Side-chain swaps in a minibinder against an Actinobacillus delphinicola protein

The target is the alkyl hydroperoxide reductase/thiol specific antioxidant/Mal allergen protein of Actinobacillus delphinicola.

Target sequence: MVIGQDAPPVAVYDINGNQLTLDAFKGHPFLINFWSQNCGMCIVELRKFAAFHDKYPQPLRILAVNIDGQSDKLKKFLAKENYPFSVGIDQIKITAGRYNLVGTPTTYYADKNGKIQAKFESIIPDEELEKLFKG

Starting binder sequence: NISKAEYKKYLKKLKYIQMMYGVKLTKKQIDKVIKKAGKEISKSKKSEAEIDAILEAAMIKVLEENGQIADLKKLFKQ

All structures and outcomes here are computed predictions, not laboratory measurements.

Trial 1 makes the binder swaps Y21F and F76L. Y21, in helix 1, rests against target I94, and F76, in helix 4, against target I92. The pair seems to help predicted binding and becomes the parent, the design on which further swaps are made. F21 reaches both isoleucines, while L76 only grazes target I92. Removing the hydroxyl may suit this nonpolar patch, though neither swap is tested alone.

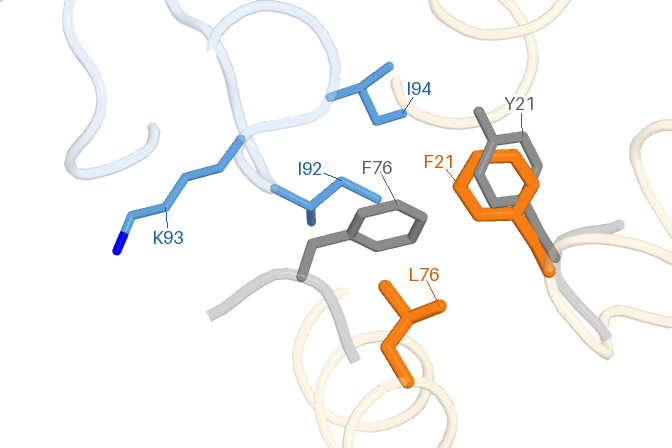
Y21F and F76L near target I92, K93 and I94, with old side chains gray, new ones orange and target residues blue. Each close-up shows one of several predicted models, with close polar atoms joined by dashes; the text follows the consensus of the predictions, so the two can differ.

Trial 2 makes A58G and I60V in helix 3. A58 brushes target Y13 and Q19, and I60 lies against target Q91, I92 and I94. According to the structural model, the swaps increase binding, and both are carried forward. G58 brushes only target Y13, and V60 keeps target Q91 and I92. Smaller side chains may let the helix settle, since binder E56 gains contact with target I94 and binder E64 a hydrogen bond to target Q91.

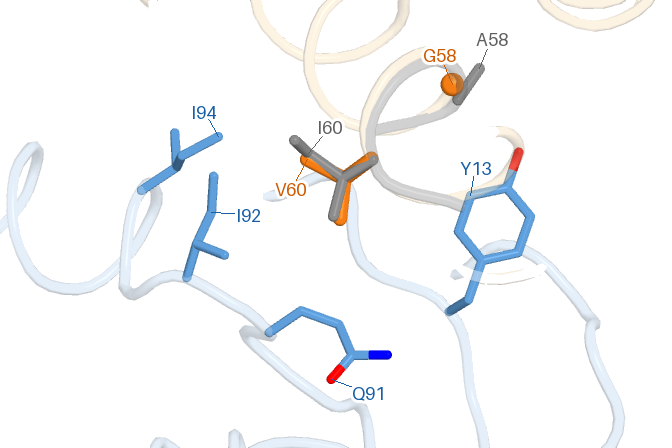
I60V and A58G beside target Y13, Q91, I92 and I94.

Trial 3 combines E40K in helix 2 with E64A in helix 3. The glutamates hydrogen-bond to target T21 and Q91, respectively. Introduced into the parent, the swaps produce a large loss in predicted binding and are dropped. No reliable binding arrangement emerges, possibly because two hydrogen-bond acceptors disappear together.

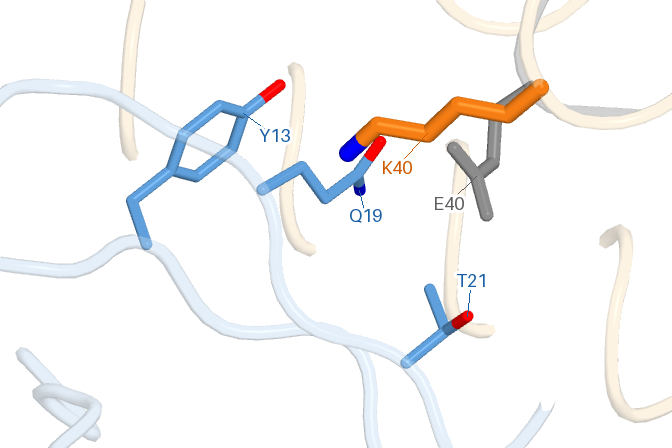
E40K overlaid on the parent's pose, with target Y13, Q19 and T21.

Trial 4 tests K45V and L72A. Loop residue K45 scarcely reaches target K26, while L72, in helix 4, sits against target I92. The modelled complex is likely far looser, so the parent stands. The variant's placement is uncertain, but alanine would plausibly cover less of target I92.

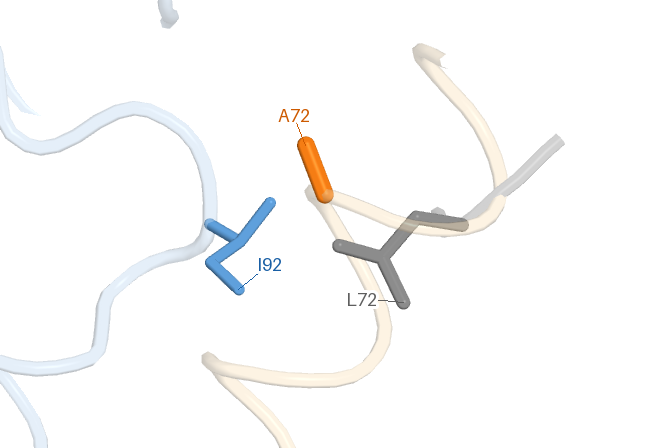
L72A superimposed on the parent's pose, beside target I92.

Trial 5 examines E40F and V60K. E40 hydrogen-bonds to target T21, and V60 contacts target Q91 and I92. Predicted binding is greatly diminished, and neither swap is kept. The binder cannot be placed reliably. Phenylalanine cannot make the hydrogen bond, and lysine may put a charge against nonpolar surface.

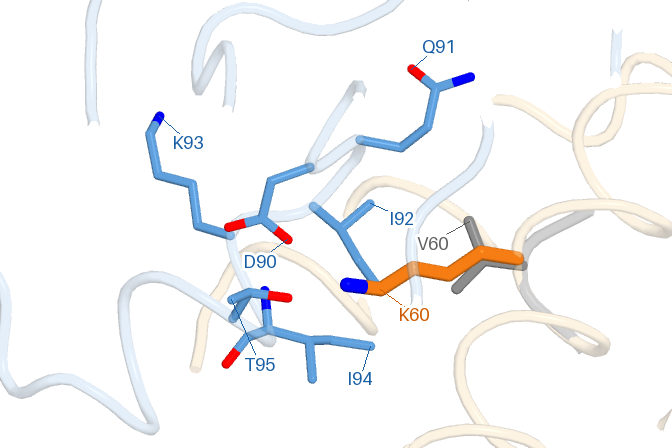
V60K overlaid on the parent's pose, near target Q91, I92 and I94.

Trial 6 pairs K61N with K73A. K61, in helix 3, lies on target Y13, and K73, in helix 4, hydrogen-bonds to the backbone of target D68. The computed consequence for complex formation is a large loss, and the parent stays. N61 still touches target Y13, but A73 has no lasting contact, and binder E64 and Q78 lose their hydrogen bonds to the target. These missing polar links may explain the decline.

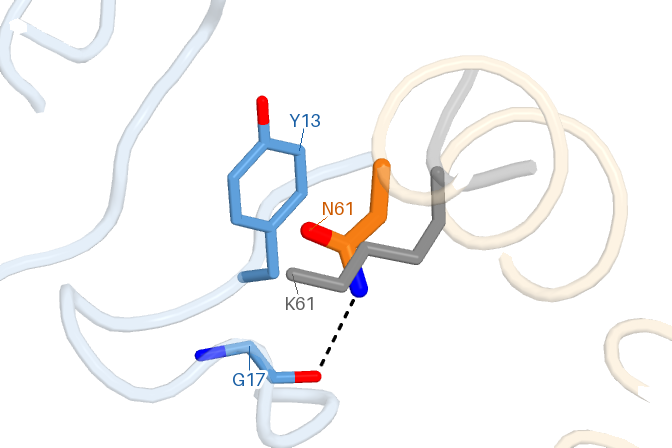
K61N beside target Y13 and G17.

Trial 7 makes A53Y and V60I in helix 3. A53 lightly touches target P9, A11 and R98, and V60 meets target Q91 and I92. The pair seems to hurt predicted binding severely and is discarded. No dependable complex is modelled. Because earlier designs accommodate I60, crowding by tyrosine is the likelier cause.

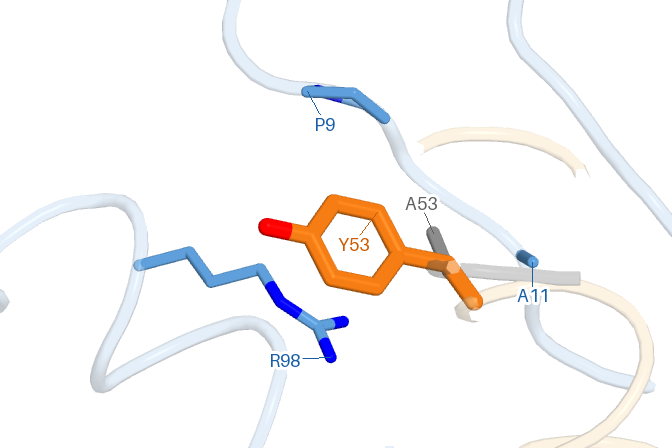
A53Y with target P9, A11 and R98.

Trial 8 tests K46V and L76F. In the parent, loop residue K46 forms a salt bridge with target D23, and L76 now rests on target I92. According to the model, the swaps sharply decrease binding, so the parent is retained. V46 hardly reaches target D23, and F76 contacts target I92 while binder F21 loses that contact. The missing polar partner or competition between the two rings could be responsible.

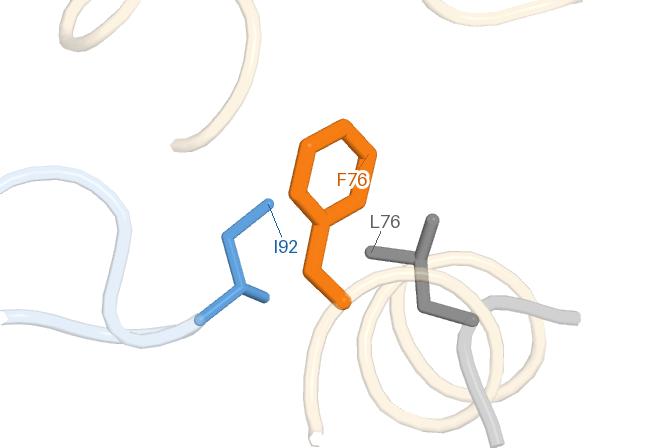
L76F beside target I92.

Trial 9 makes K46H and K61R, replacing the lysines that pair with target D23 and lie on target Y13. Introduced into the parent, they produce a gain in predicted binding, and this variant becomes the new parent. H46 hydrogen-bonds to target D23, and R61 stays on target Y13, although binder E40 loses its hydrogen bond to target T21. Arginine's flat, charged group may suit the aromatic ring, but the contacts do not clearly explain the gain.

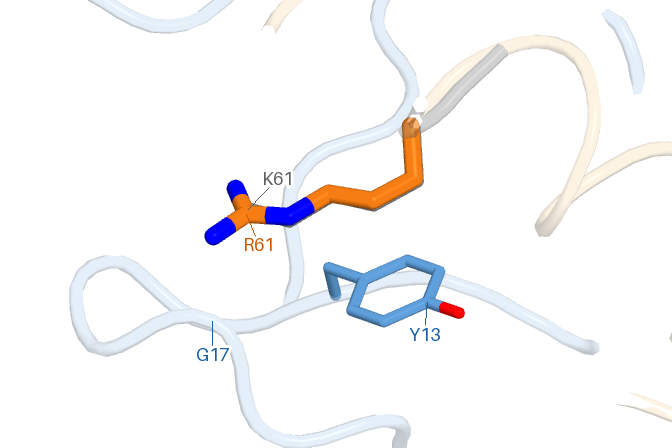
K61R beside target Y13 and G17.

Trial 10 combines A57F and R61V in helix 3. A57 sits against target A11 and Y13, and R61 against the same tyrosine. The modelled complex is likely much looser than the parent's, and the swaps are set aside. Its geometry is unresolved. Phenylalanine may not fit the space alanine occupies, and valine lacks arginine's reach and charge.

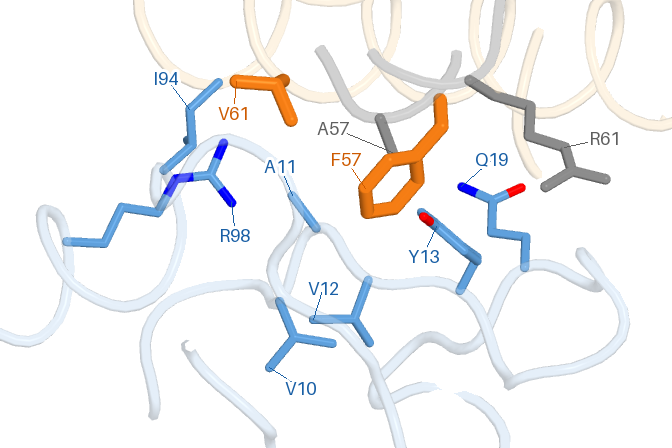
A57F and R61V near target A11, Y13 and Q19.

Trial 11 examines A53E and E64L. A53 now contacts target P9, and E64 hydrogen-bonds to target Q91. Expected binding is strongly diminished, leaving the parent in place. The model finds no trustworthy placement. As in trials 3 and 7, losing the acceptor at binder position 64 or enlarging position 53 may be costly.

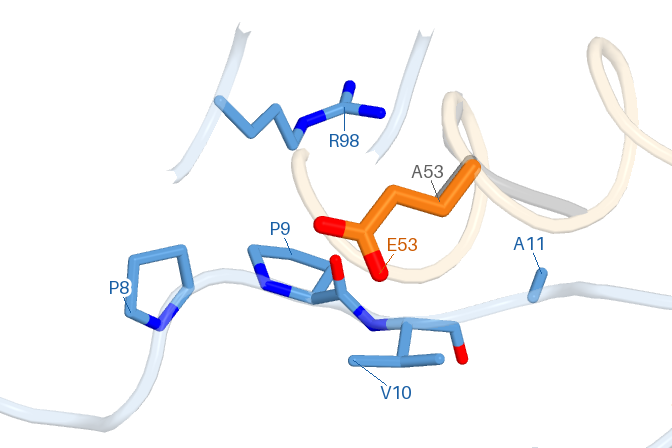
A53E superimposed on the parent's pose, near target P9, A11 and R98.

Trial 12 pairs F21E with I54V. F21 covers target I92 and I94, while I54, in helix 3, skims target A11, Q19 and T21. The predicted effect on complex formation is a large loss, and neither swap is adopted. New contacts cannot be assigned, but a carboxylate facing two isoleucines is the more plausible liability.

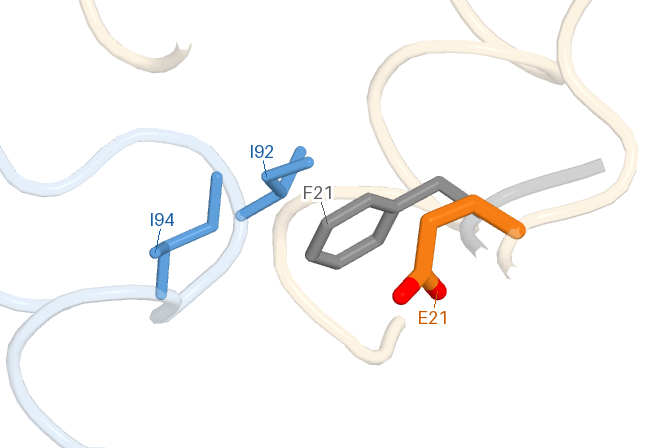
F21E overlaid on the parent's pose, with target I92 and I94.

Trial 13 makes E50L and Q78L. E50, in helix 3, touches target P9 and forms a salt bridge with target K26, close to the like-charged target D23. Terminal Q78 contacts target I92 and K93 and hydrogen-bonds to the former's backbone. The swaps seem to hurt predicted binding greatly and are dropped. L50 makes only glancing contacts, and L78 keeps only its packing against target I92. The lost polar interactions probably outweigh any relief from charge repulsion.

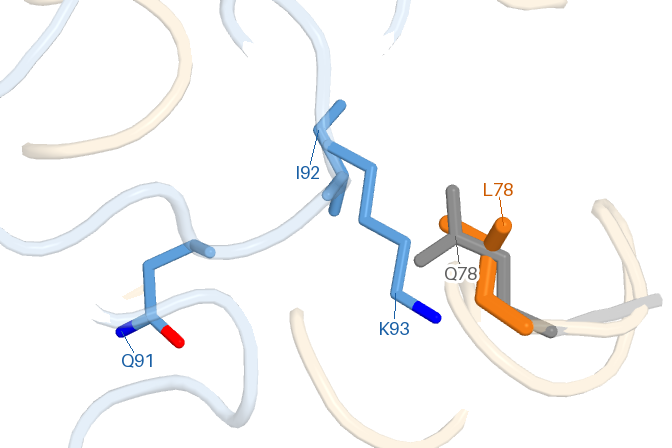
Q78L beside target Q91, I92 and K93.

Trial 14 tests H46Y and I69W. H46 hydrogen-bonds to target D23, and I69, in helix 4, grazes target Q91 and I92. In the structural model, the pair decreases binding substantially, so the parent stands. Y46 touches target D23 but hydrogen-bonds to target T21, W69 finds no stable partner, and binder F21 loses both target isoleucines. The larger rings may shift the binder off that patch.

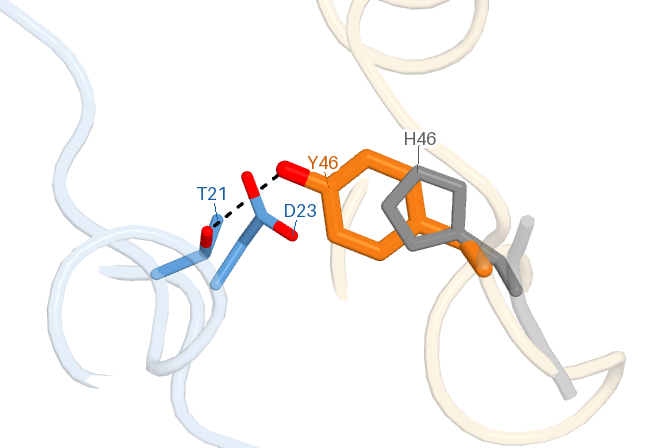
H46Y with target T21 and D23.

Trial 15 combines I54Y and R61I. I54 skims target A11, Q19 and T21, and R61 lies on target Y13. Placed in the parent, the swaps produce a large loss in computed binding and are not kept. Y54 contacts target Q19 and T21 and hydrogen-bonds to target D23, while I61 still meets target Y13. However, binder S44 and E64 lose their hydrogen bonds to target D23 and Q91, suggesting that the new contacts displace more useful ones.

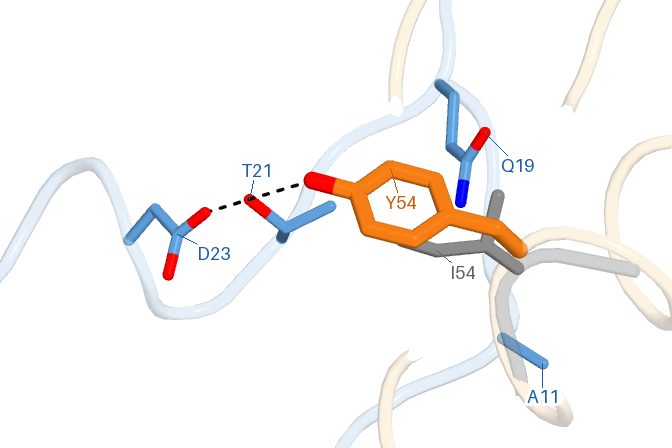
I54Y among target A11, Q19, T21 and D23.

Trial 16 makes A49G and E56R in helix 3. A49 brushes target P9 and R98, while E56 rests on target I94 and forms a salt bridge with target R98. The modelled complex is likely far looser, and the parent is kept. No clear pose results. Arginine may repel target R98, and glycine may destabilize the helix.

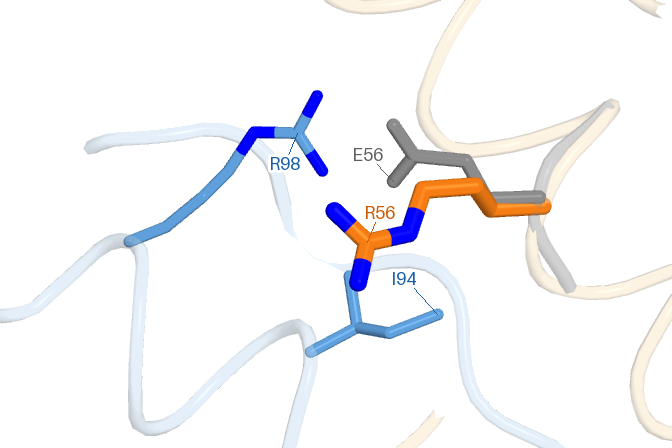
E56R superimposed on the parent's pose, with target I94 and R98.

The best design comes from trial 9 and carries Y21F, K46H, A58G, I60V, K61R and F76L. Its interface is confidently modelled, and its predicted binding is far better than that of the starting design.

Final binder sequence: NISKAEYKKYLKKLKYIQMMFGVKLTKKQIDKVIKKAGKEISKSKHSEAEIDAILEAGMVRVLEENGQIADLKKLLKQ

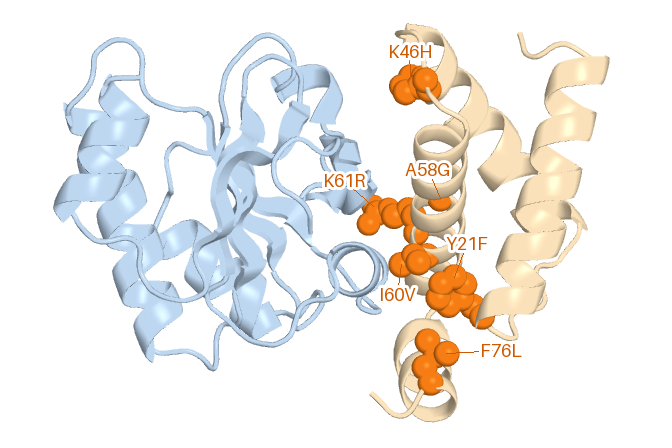
The whole final complex, with the target pale blue, the binder pale orange and side chains that differ from the start as orange spheres.

Because all swaps come in pairs, preferences at single positions are inferences. The predictions favor nonpolar cover of target I92 and I94, supplied by an aromatic F21 and aliphatic V60, L72 and L76 on the binder. They also favor small residues at binder positions 53, 57 and 58, and a long, positive side chain at 61 against target Y13. Around this core, they favor polar links from binder S44 and H46 to target D23, E50 to target K26, E56 to target R98, E64 to target Q91, and K73 and Q78 to the target backbone. They disfavor charge at binder positions 21 and 60, bulky rings at 53, 54, 57 and 69, and trading the polar links for hydrophobic side chains.